# Side-chain substitutions in a minibinder for the Helicobacter ribonuclease P protein

A phenylalanine on a helix of the ribonuclease P protein component from Helicobacter marks the site examined here. It lies beside an exposed β-strand edge, on a surface bordered by lysines and arginines. All structures and binding outcomes below come from computational prediction, not from measurement.

Target sequence: MVVSLKTSRQFSYVYKKGVKKHHGLFMLYTLPLNSTHRHFLGIQESVLGLSVSKKVGNAVQRNLIKRRVRAIFQHLPLKTPQAIVFVAKAGLHQLPYITLQDHIRQCLFSRASQRTKRHHGL

Starting sequence of the 68-residue minibinder: DEDEFDLEFEFDFPGEFDWEVFEASLPAFFARMMVAEDAFERGDRRLARRLKRRAERDFEEDYRRRAN

Backbone model:
């Protein structure tokens, strides 16, 4: 089960504390939720925030992308609640649903992306 | 009753995405968005939507300025 992020404070917190994971057409910030994150107290489901580039397409295409991304995250087997911010870049609307789903899964569950990515910082 | 404040953001990102510029622009954007959220919580929905649109435009301008 995945619900939407509700506040800019939640967005900002995930941005600052989350692990960055990138793909050529999107970015993910992920933050495992636990009882120490006050902005997420009482939340037992994963939460998703979306940011979509205007260059992804027109308003209809952007709304389609948002719906697809939400549907993909609803079906993902997240073992623990996560706060997730998804940033869509230009070109994403051209991907088939199945391809986008596979790329998101690879970004989240690949062992290669589980290694520490510390390049000049955080 | 379904008048939630929408946190989905739409920005104009250049074809070659500059991650560092995006990250550098976020603090000012979220500070402005918190003002918009406060207006929404007071019930001033028109102001909240106007402030949100302004914050989005300012973020895009900040991004473009830094990317140059």
């Amino acid at each position: 089960m995945v619900v939407s992020l509700k506040t800019s404070r939640q967005f900002s917190y995930v941005y600052k504390k989350g692990v960055k994971k990138h793909h050529g057409l999107f970015m993910l910030y992920t933050l495992p939720l636990n009882s120490t994150h006050r902005h997420f107290l009482g939340i037992q489901e994963s939460v998703l925030g979306l940011s979509v580039s205007k260059k992804v397409g027109n308003a209809v295409q952007r709304n389609l992308i948002k719906r697809r991304v939400r549907a993909i995250f609803q079906h993902l087997p997240l073992k623990t609640p996560q706060a997730i911010v998804f940033v869509a870049k230009a070109g994403l609307h051209q991907l088939p649903y199945i391809t986008l789903q596979d790329h998101i899964r690879q970004c989240l569950f690949s062992r290669a992306s589980q290694r520490t990515k510390r390049h000049h910082g955080l | 009753d379904e008048d939630e404040f929408d946190l989905e953001f739409e920005f104009d990102f250049p074809g070659e995405f500059d991650w560092e510029v995006f990250e550098a622009s976020l603090p000012a954007f979220f500070a402005r968005m918190m003002v918009a959220e406060d207006a929404f919580e007071r019930g001033d929905r028109r102001l909240a939507r106007r402030l949100k649109r302004r914050a989005e435009r300012d973020f895009e301008e900040d991004y473009r300025r830094r990317a140059n």

In the starting model, binder Phe9 and Phe11 pair through their backbones with target Leu50, Val52 and Lys54. The binder's first helix runs past target Lys20, Tyr15, Phe11 and Ser8. Each mutant is compared with the parent sequence, meaning the best design up to that point.

## Trp19→Met + Phe30→Asn

Trp19→Met + Phe30→Asn gives a poorer predicted binder and is not kept. In the parent's first helix, Trp19 rests against target Lys20 and Met27, while Phe30 covers target Ser8, Phe11 and Ser12. The mutant cannot be placed reliably on the target, so its contacts are unknown.

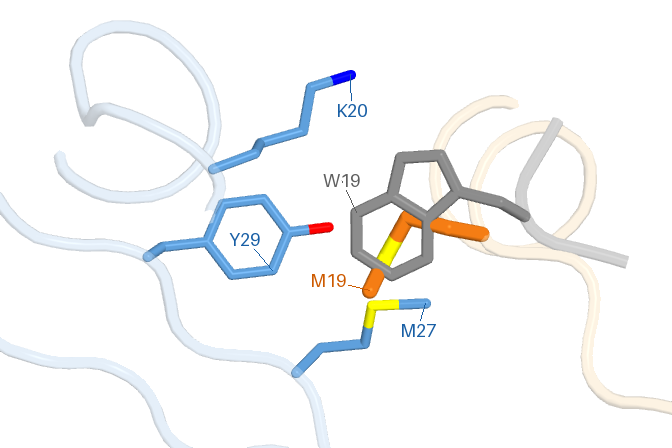
Trp19→Met near target Lys20, Met27 and Tyr29, with the mutant overlaid on the parent pose, the old side chain gray, the new one orange and target residues blue. The close-ups each come from a single predicted structure, whose polar contacts are dashed; the text follows the consensus of the predictions, so the two can differ.

## Glu8→Asp + Phe22→Tyr

With Glu8→Asp + Phe22→Tyr, the design is a much better predicted binder. In the loop before the binder's strand, Glu8 forms salt bridges with target Lys66 and Arg70. The shorter Asp8 keeps only the Arg70 bridge but adds a hydrogen bond to the backbone of target Leu50. In the first helix, Phe22 only grazes target Tyr29 and Val87, whereas Tyr22 packs against target Tyr15 and Val87 and hydrogen-bonds to Tyr15 and Ser51.

The added hydroxyl appears to suit this partly polar surface, although either substitution could account for the gain. Both enter the parent sequence.

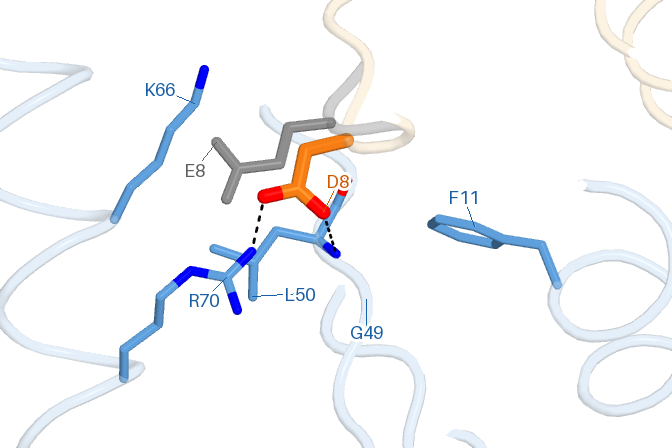
Glu8→Asp beside target Leu50, Lys66 and Arg70.

## Phe9→Leu + Glu60→Arg

Phe9→Leu + Glu60→Arg makes a much poorer predicted binder, and the parent stands. Leu9 preserves the strand pairing but lacks the ring's contact with target Phe11. In the second helix, Arg60 loses the salt bridge that Glu60 makes with target Lys54. Reduced packing and a charge reversal near a basic surface may both contribute.

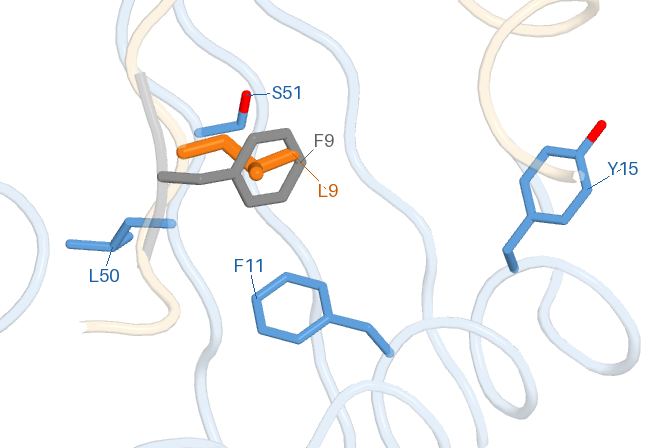
Phe9→Leu among target Phe11, Tyr15, Leu50 and Ser51.

## Asp8→Tyr + Phe30→Tyr

The Asp8→Tyr + Phe30→Tyr mutant is a far poorer predicted binder and is set aside. Tyr8 lies against target Leu50, Val52 and Lys66, without the aspartate's hydrogen bond or its salt bridge to Arg70. Neighbouring binder Phe9 also loses its backbone bond to target Leu50. Tyr30 touches the same residues as Phe30, so the visible disruption centres on position 8, though a cost from the new hydroxyl at position 30 is possible.

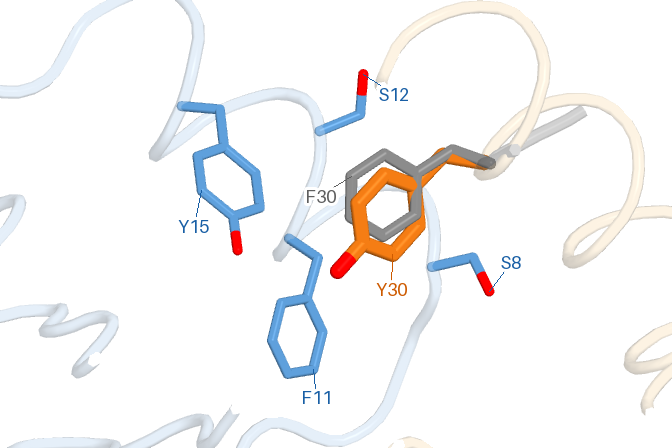
Phe30→Tyr against target Ser8, Phe11, Ser12 and Tyr15.

## Phe11→Leu + Phe30→Tyr

A much poorer predicted binder results from Phe11→Leu + Phe30→Tyr, and neither is retained. In the parent, binder Phe11 sits in the paired strand and contacts target Ser51, Val52, Ser53 and Val87. Leucine may cover this patch less well, but the mutant has no dependable pose in which to check that idea or the role of Tyr30.

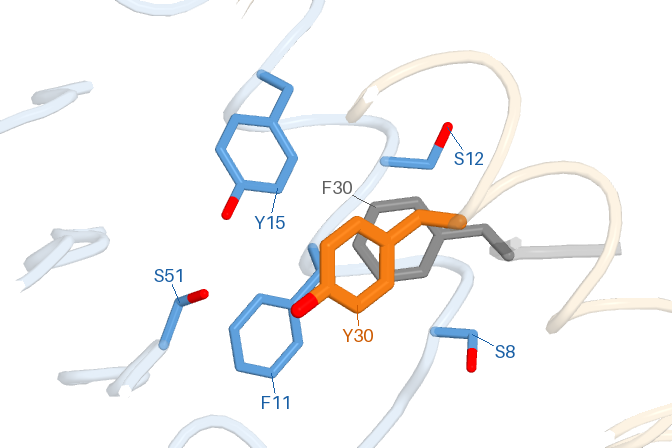
Phe30→Tyr with target Ser8, Phe11, Ser12, Tyr15 and Ser51.

## Leu7→Ile + Phe9→Val

Leu7→Ile + Phe9→Val yields a far poorer predicted binder and is discarded. Loop residue 7 stays against target Thr7 and Phe11 while exchanging Lys6 for Leu5. Val9 keeps the backbone pairing but, like Leu9, fails to reach target Phe11. Valine generally favours strands, which suggests that position 9 needs side-chain reach as well as the proper backbone shape.

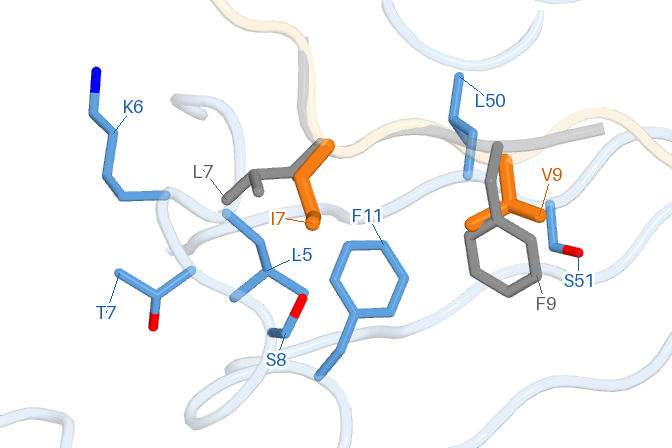
Leu7→Ile + Phe9→Val near target Leu5, Lys6, Thr7, Phe11 and Ser51.

## Leu7→Lys + Phe13→Asp

Combining Leu7→Lys + Phe13→Asp produces a much poorer predicted binder, leaving the parent unchanged. Both loop residues gain hydrogen bonds, Lys7 to the backbone of target Lys6 and Asp13 to target Ser53. However, binder Phe9 loses its packing against target Phe11, as does binder Asp12 against target Lys54. The new bonds, which must compete with water, may not repay that loss.

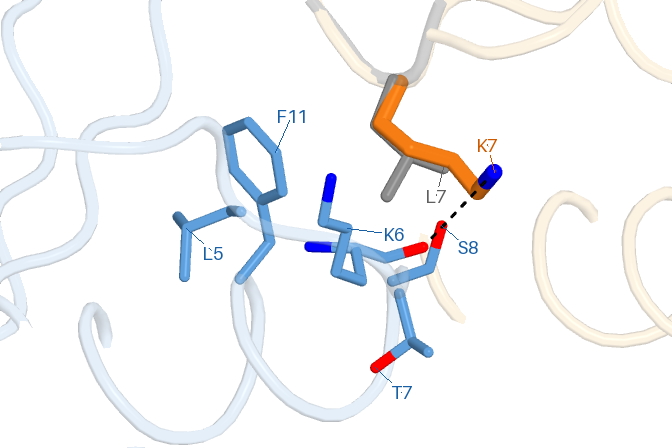
Leu7→Lys alongside target Lys6, Thr7 and Phe11.

## Asp12→Val + Trp19→Leu

Asp12→Val + Trp19→Leu is a far poorer predicted binder and goes no further. Val12, just past the strand, cannot form the aspartate's salt bridge with target Lys55. Trp19 spans target His22, Met27, Val87 and Lys89 in this parent, whereas Leu19 reaches only Met27. Binder Phe11 also loses packing along the target strand, so the effect seems to spread beyond the substituted positions.

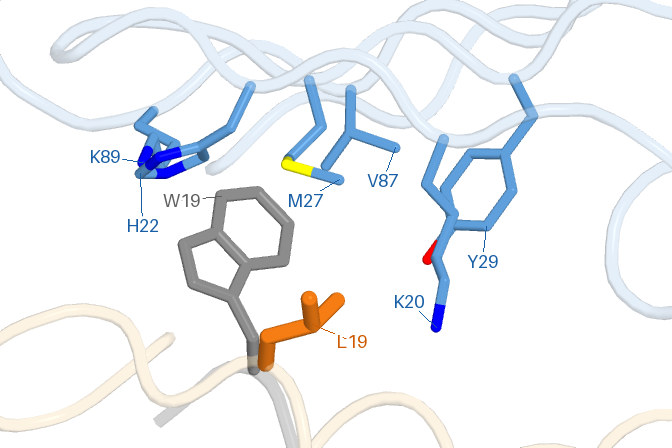
Trp19→Leu facing target His22, Met27, Val87 and Lys89.

## Asp8→Leu + Phe30→Gln

Asp8→Leu + Phe30→Gln leaves a much poorer predicted binder, which is dropped. Its placement is too uncertain for contacts to be assigned. Leucine cannot reproduce the polar bonds of Asp8 to target Leu50 and Arg70, and glutamine removes the ring that covers target Phe11, so either could be responsible.

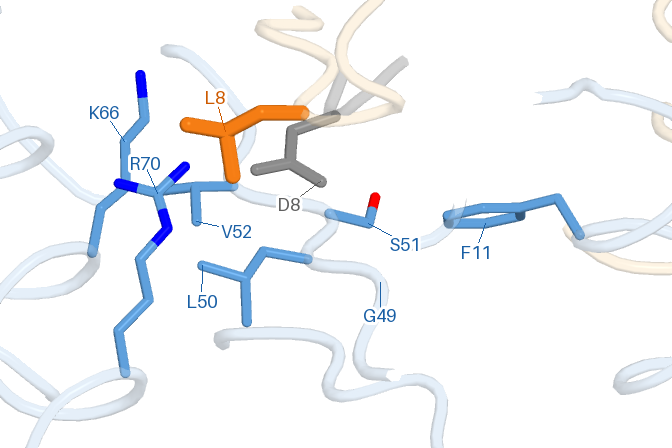
Asp8→Leu near target Leu50, Val52, Lys66 and Arg70.

## Tyr22→Asp + Glu23→Gly

The mutant carrying Tyr22→Asp + Glu23→Gly is a far poorer predicted binder and is not adopted. It lacks both the tyrosine that links target Tyr15 and Ser51 and the glutamate that bonds to target Lys20 and Tyr29. Glycine may also weaken the binder's helix. No reliable complex emerges, so these explanations rest on the parent structure.

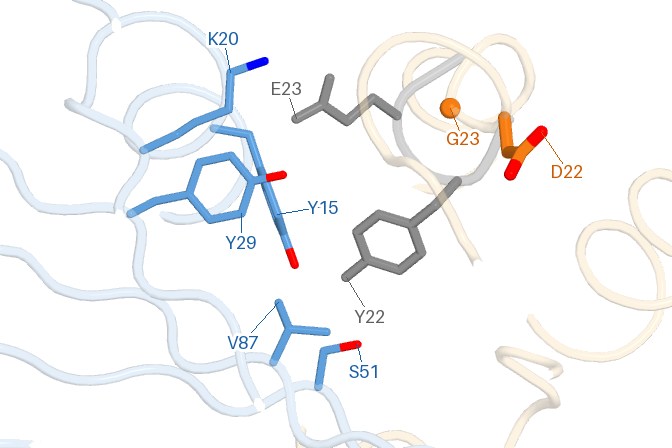
Tyr22→Asp + Glu23→Gly overlaid on the parent pose, with target Tyr15, Lys20, Tyr29, Ser51 and Val87.

## Leu7→Ala + Glu23→Gln

Leu7→Ala + Glu23→Gln gives a much poorer predicted binder, so the parent is retained. Ala7 still touches target Thr7 and Phe11 but no longer Lys6. Gln23 keeps the hydrogen bond to target Tyr29 while losing the packing and salt bridge with Lys20. Since glutamine is close to glutamate in size, charge may matter here, although the smaller residue 7 could share the cost.

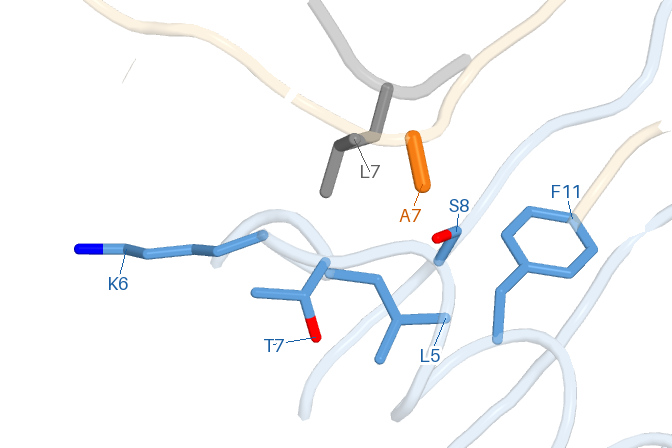
Leu7→Ala next to target Lys6, Thr7 and Phe11.

## Trp19→Glu + Glu61→Arg

Trp19→Glu + Glu61→Arg makes a better predicted binder. Glu19 gives up the tryptophan's contacts with target Val87 and Lys89, stays against His22 and Met27, and adds a salt bridge to Lys20. Binder Phe17 now packs against target Met27, and binder Phe13 against target Lys55. Position 61, in the second helix, has no persistent target contact in either form.

Charge pairing may offer something that methionine and leucine at position 19 cannot, though an indirect effect of Arg61 is not excluded. Both substitutions are carried forward.

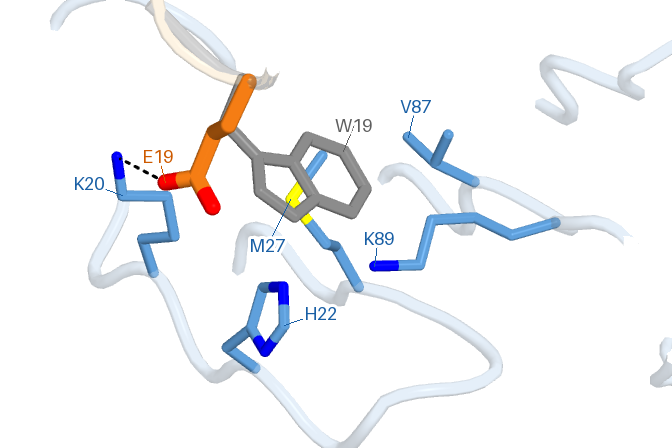
Trp19→Glu among target Lys20, His22, Met27, Val87 and Lys89.

## Phe30→Ile + Met34→Gln

With Phe30→Ile + Met34→Gln, the design is a poorer predicted binder, and neither change is kept. Ile30 still covers target Phe11, Ser12 and Tyr15, and Gln34 trades packing against target Arg9 for a hydrogen bond to Ser8. Further along the helix, binder Tyr22 loses its hydrogen bond and packing with target Tyr15, perhaps because the helix sits differently.

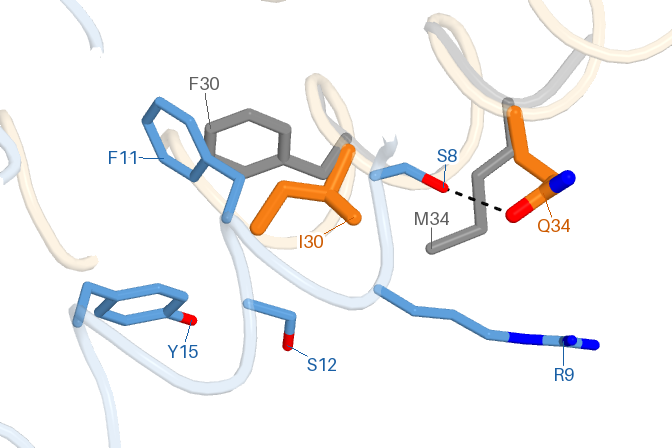
Phe30→Ile + Met34→Gln along target Ser8, Arg9, Phe11, Ser12 and Tyr15.

## Glu4→Ala + Phe17→Tyr

A far poorer predicted binder comes from Glu4→Ala + Phe17→Tyr, and the parent stays. Ala4 loses only marginal contacts with target Ser4 and Lys6, and Tyr17 meets target Met27 and Lys89 just as Phe17 does. These loop contacts do not explain so large a change. Elsewhere, binder Asp8 loses its hydrogen bond to target Leu50, and binder Phe9 and Phe11 lose contact with target Ser51.

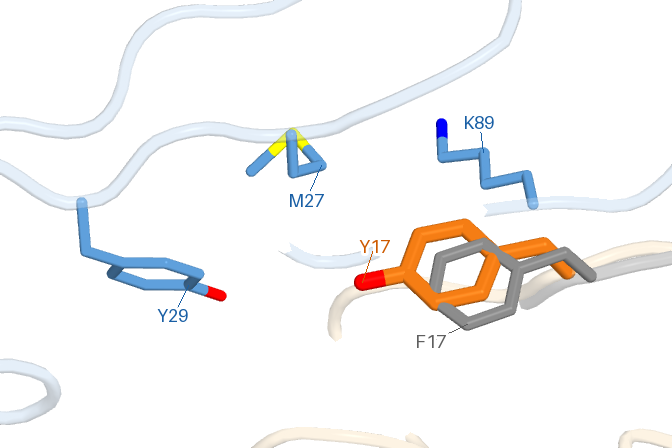
Phe17→Tyr beside target Met27, Tyr29 and Lys89.

## Asp8→Ile + Phe17→Asp

Asp8→Ile + Phe17→Asp is a much poorer predicted binder and is set aside. It removes the carboxylate that pairs with target Arg70 and puts a charge where a ring lies against target Met27. Either mismatch could matter, but the mutant's position on the target is unresolved.

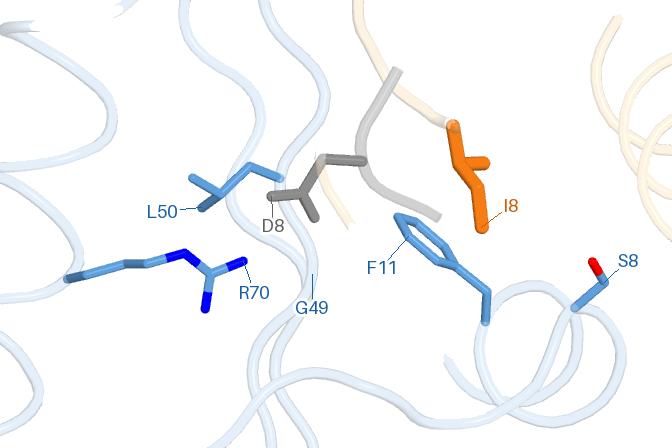
Asp8→Ile overlaid on the parent pose, near target Gly49, Leu50 and Arg70.

## Met34→Asp + Arg54→Leu

The Met34→Asp + Arg54→Leu mutant is a better predicted binder and becomes the parent sequence. Asp34 replaces the methionine's contact with target Arg9 by a hydrogen bond to Ser8. Binder position 54, in the second helix, makes no lasting target contact before or after. Gln34 also bonds to Ser8 in a poorer mutant, so that bond may not be the whole explanation. Both substitutions make the binder more negative, which plausibly suits this basic target.

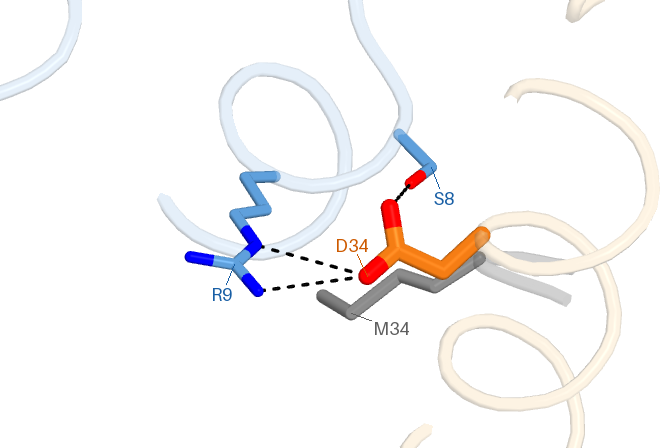
Met34→Asp next to target Ser8 and Arg9.

## Glu10→Thr + Phe30→Leu

Glu10→Thr + Phe30→Leu yields a far poorer predicted binder and is not kept. From the binder's strand, Glu10 forms salt bridges with target Arg62 and Lys66, whereas the short, neutral Thr10 touches only Lys54. Leu30 retains target Phe11 and Ser12 but loses Ser8 and Tyr15. Lost charge pairing and reduced coverage of the target helix are both plausible causes.

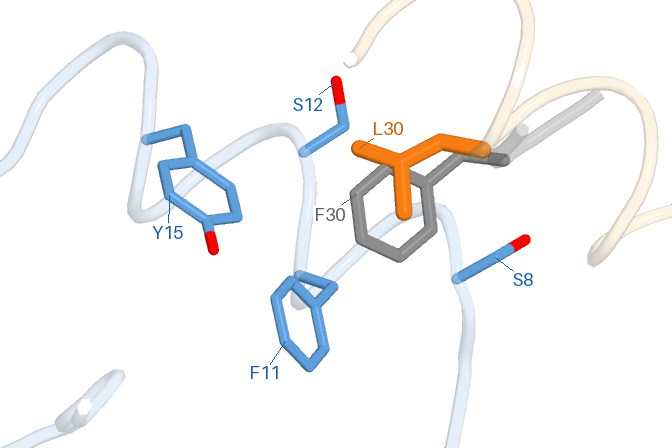
Phe30→Leu against target Ser8, Phe11, Ser12 and Tyr15.

## The resulting design and the target's preferences

The best design overall carries Glu8→Asp + Trp19→Glu + Phe22→Tyr + Met34→Asp + Arg54→Leu + Glu61→Arg. It is a much better predicted binder than the starting design, and its interface is modelled with confidence.

Final sequence: DEDEFDLDFEFDFPGEFDEEVYEASLPAFFARMDVAEDAFERGDRRLARRLKRLAERDFERDYRRRAN

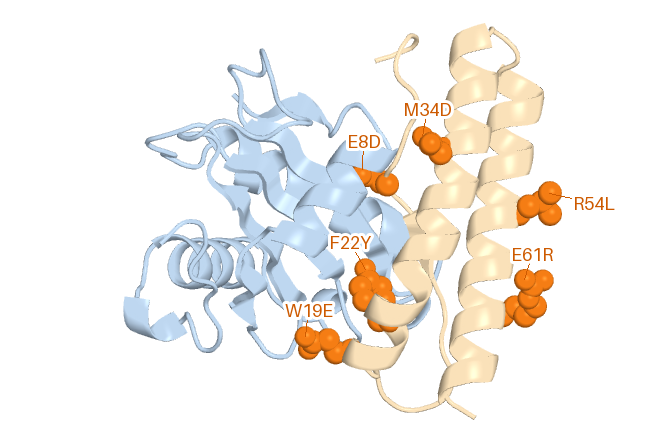
The whole final complex, with the target pale blue, the binder pale orange and side chains that differ from the start as orange spheres.

The predictions favour a binder strand paired with target Leu50, Val52 and Lys54, with phenylalanines at binder positions 9 and 11. Binder Leu7, Phe9 and Phe30 surround target Phe11, and binder Phe17 covers target Met27. At position 22 they favour tyrosine, which combines packing with hydrogen bonds to target Tyr15 and Ser51.

Around this core, the predictions favour acidic side chains on the binder. Asp8 pairs with target Arg70, Glu10 with Arg62 and Lys66, Glu19 and Glu23 with Lys20, and Glu60 with Lys54, while Asp34 hydrogen-bonds to target Ser8.

Because every mutant changes two residues, each positional preference remains an inference. With that limit, the predictions argue against smaller aliphatic residues at binder positions 9 and 11, hydrophobic residues at position 8, replacement of Phe30, and removal of the acidic groups that face the target's lysines and arginines.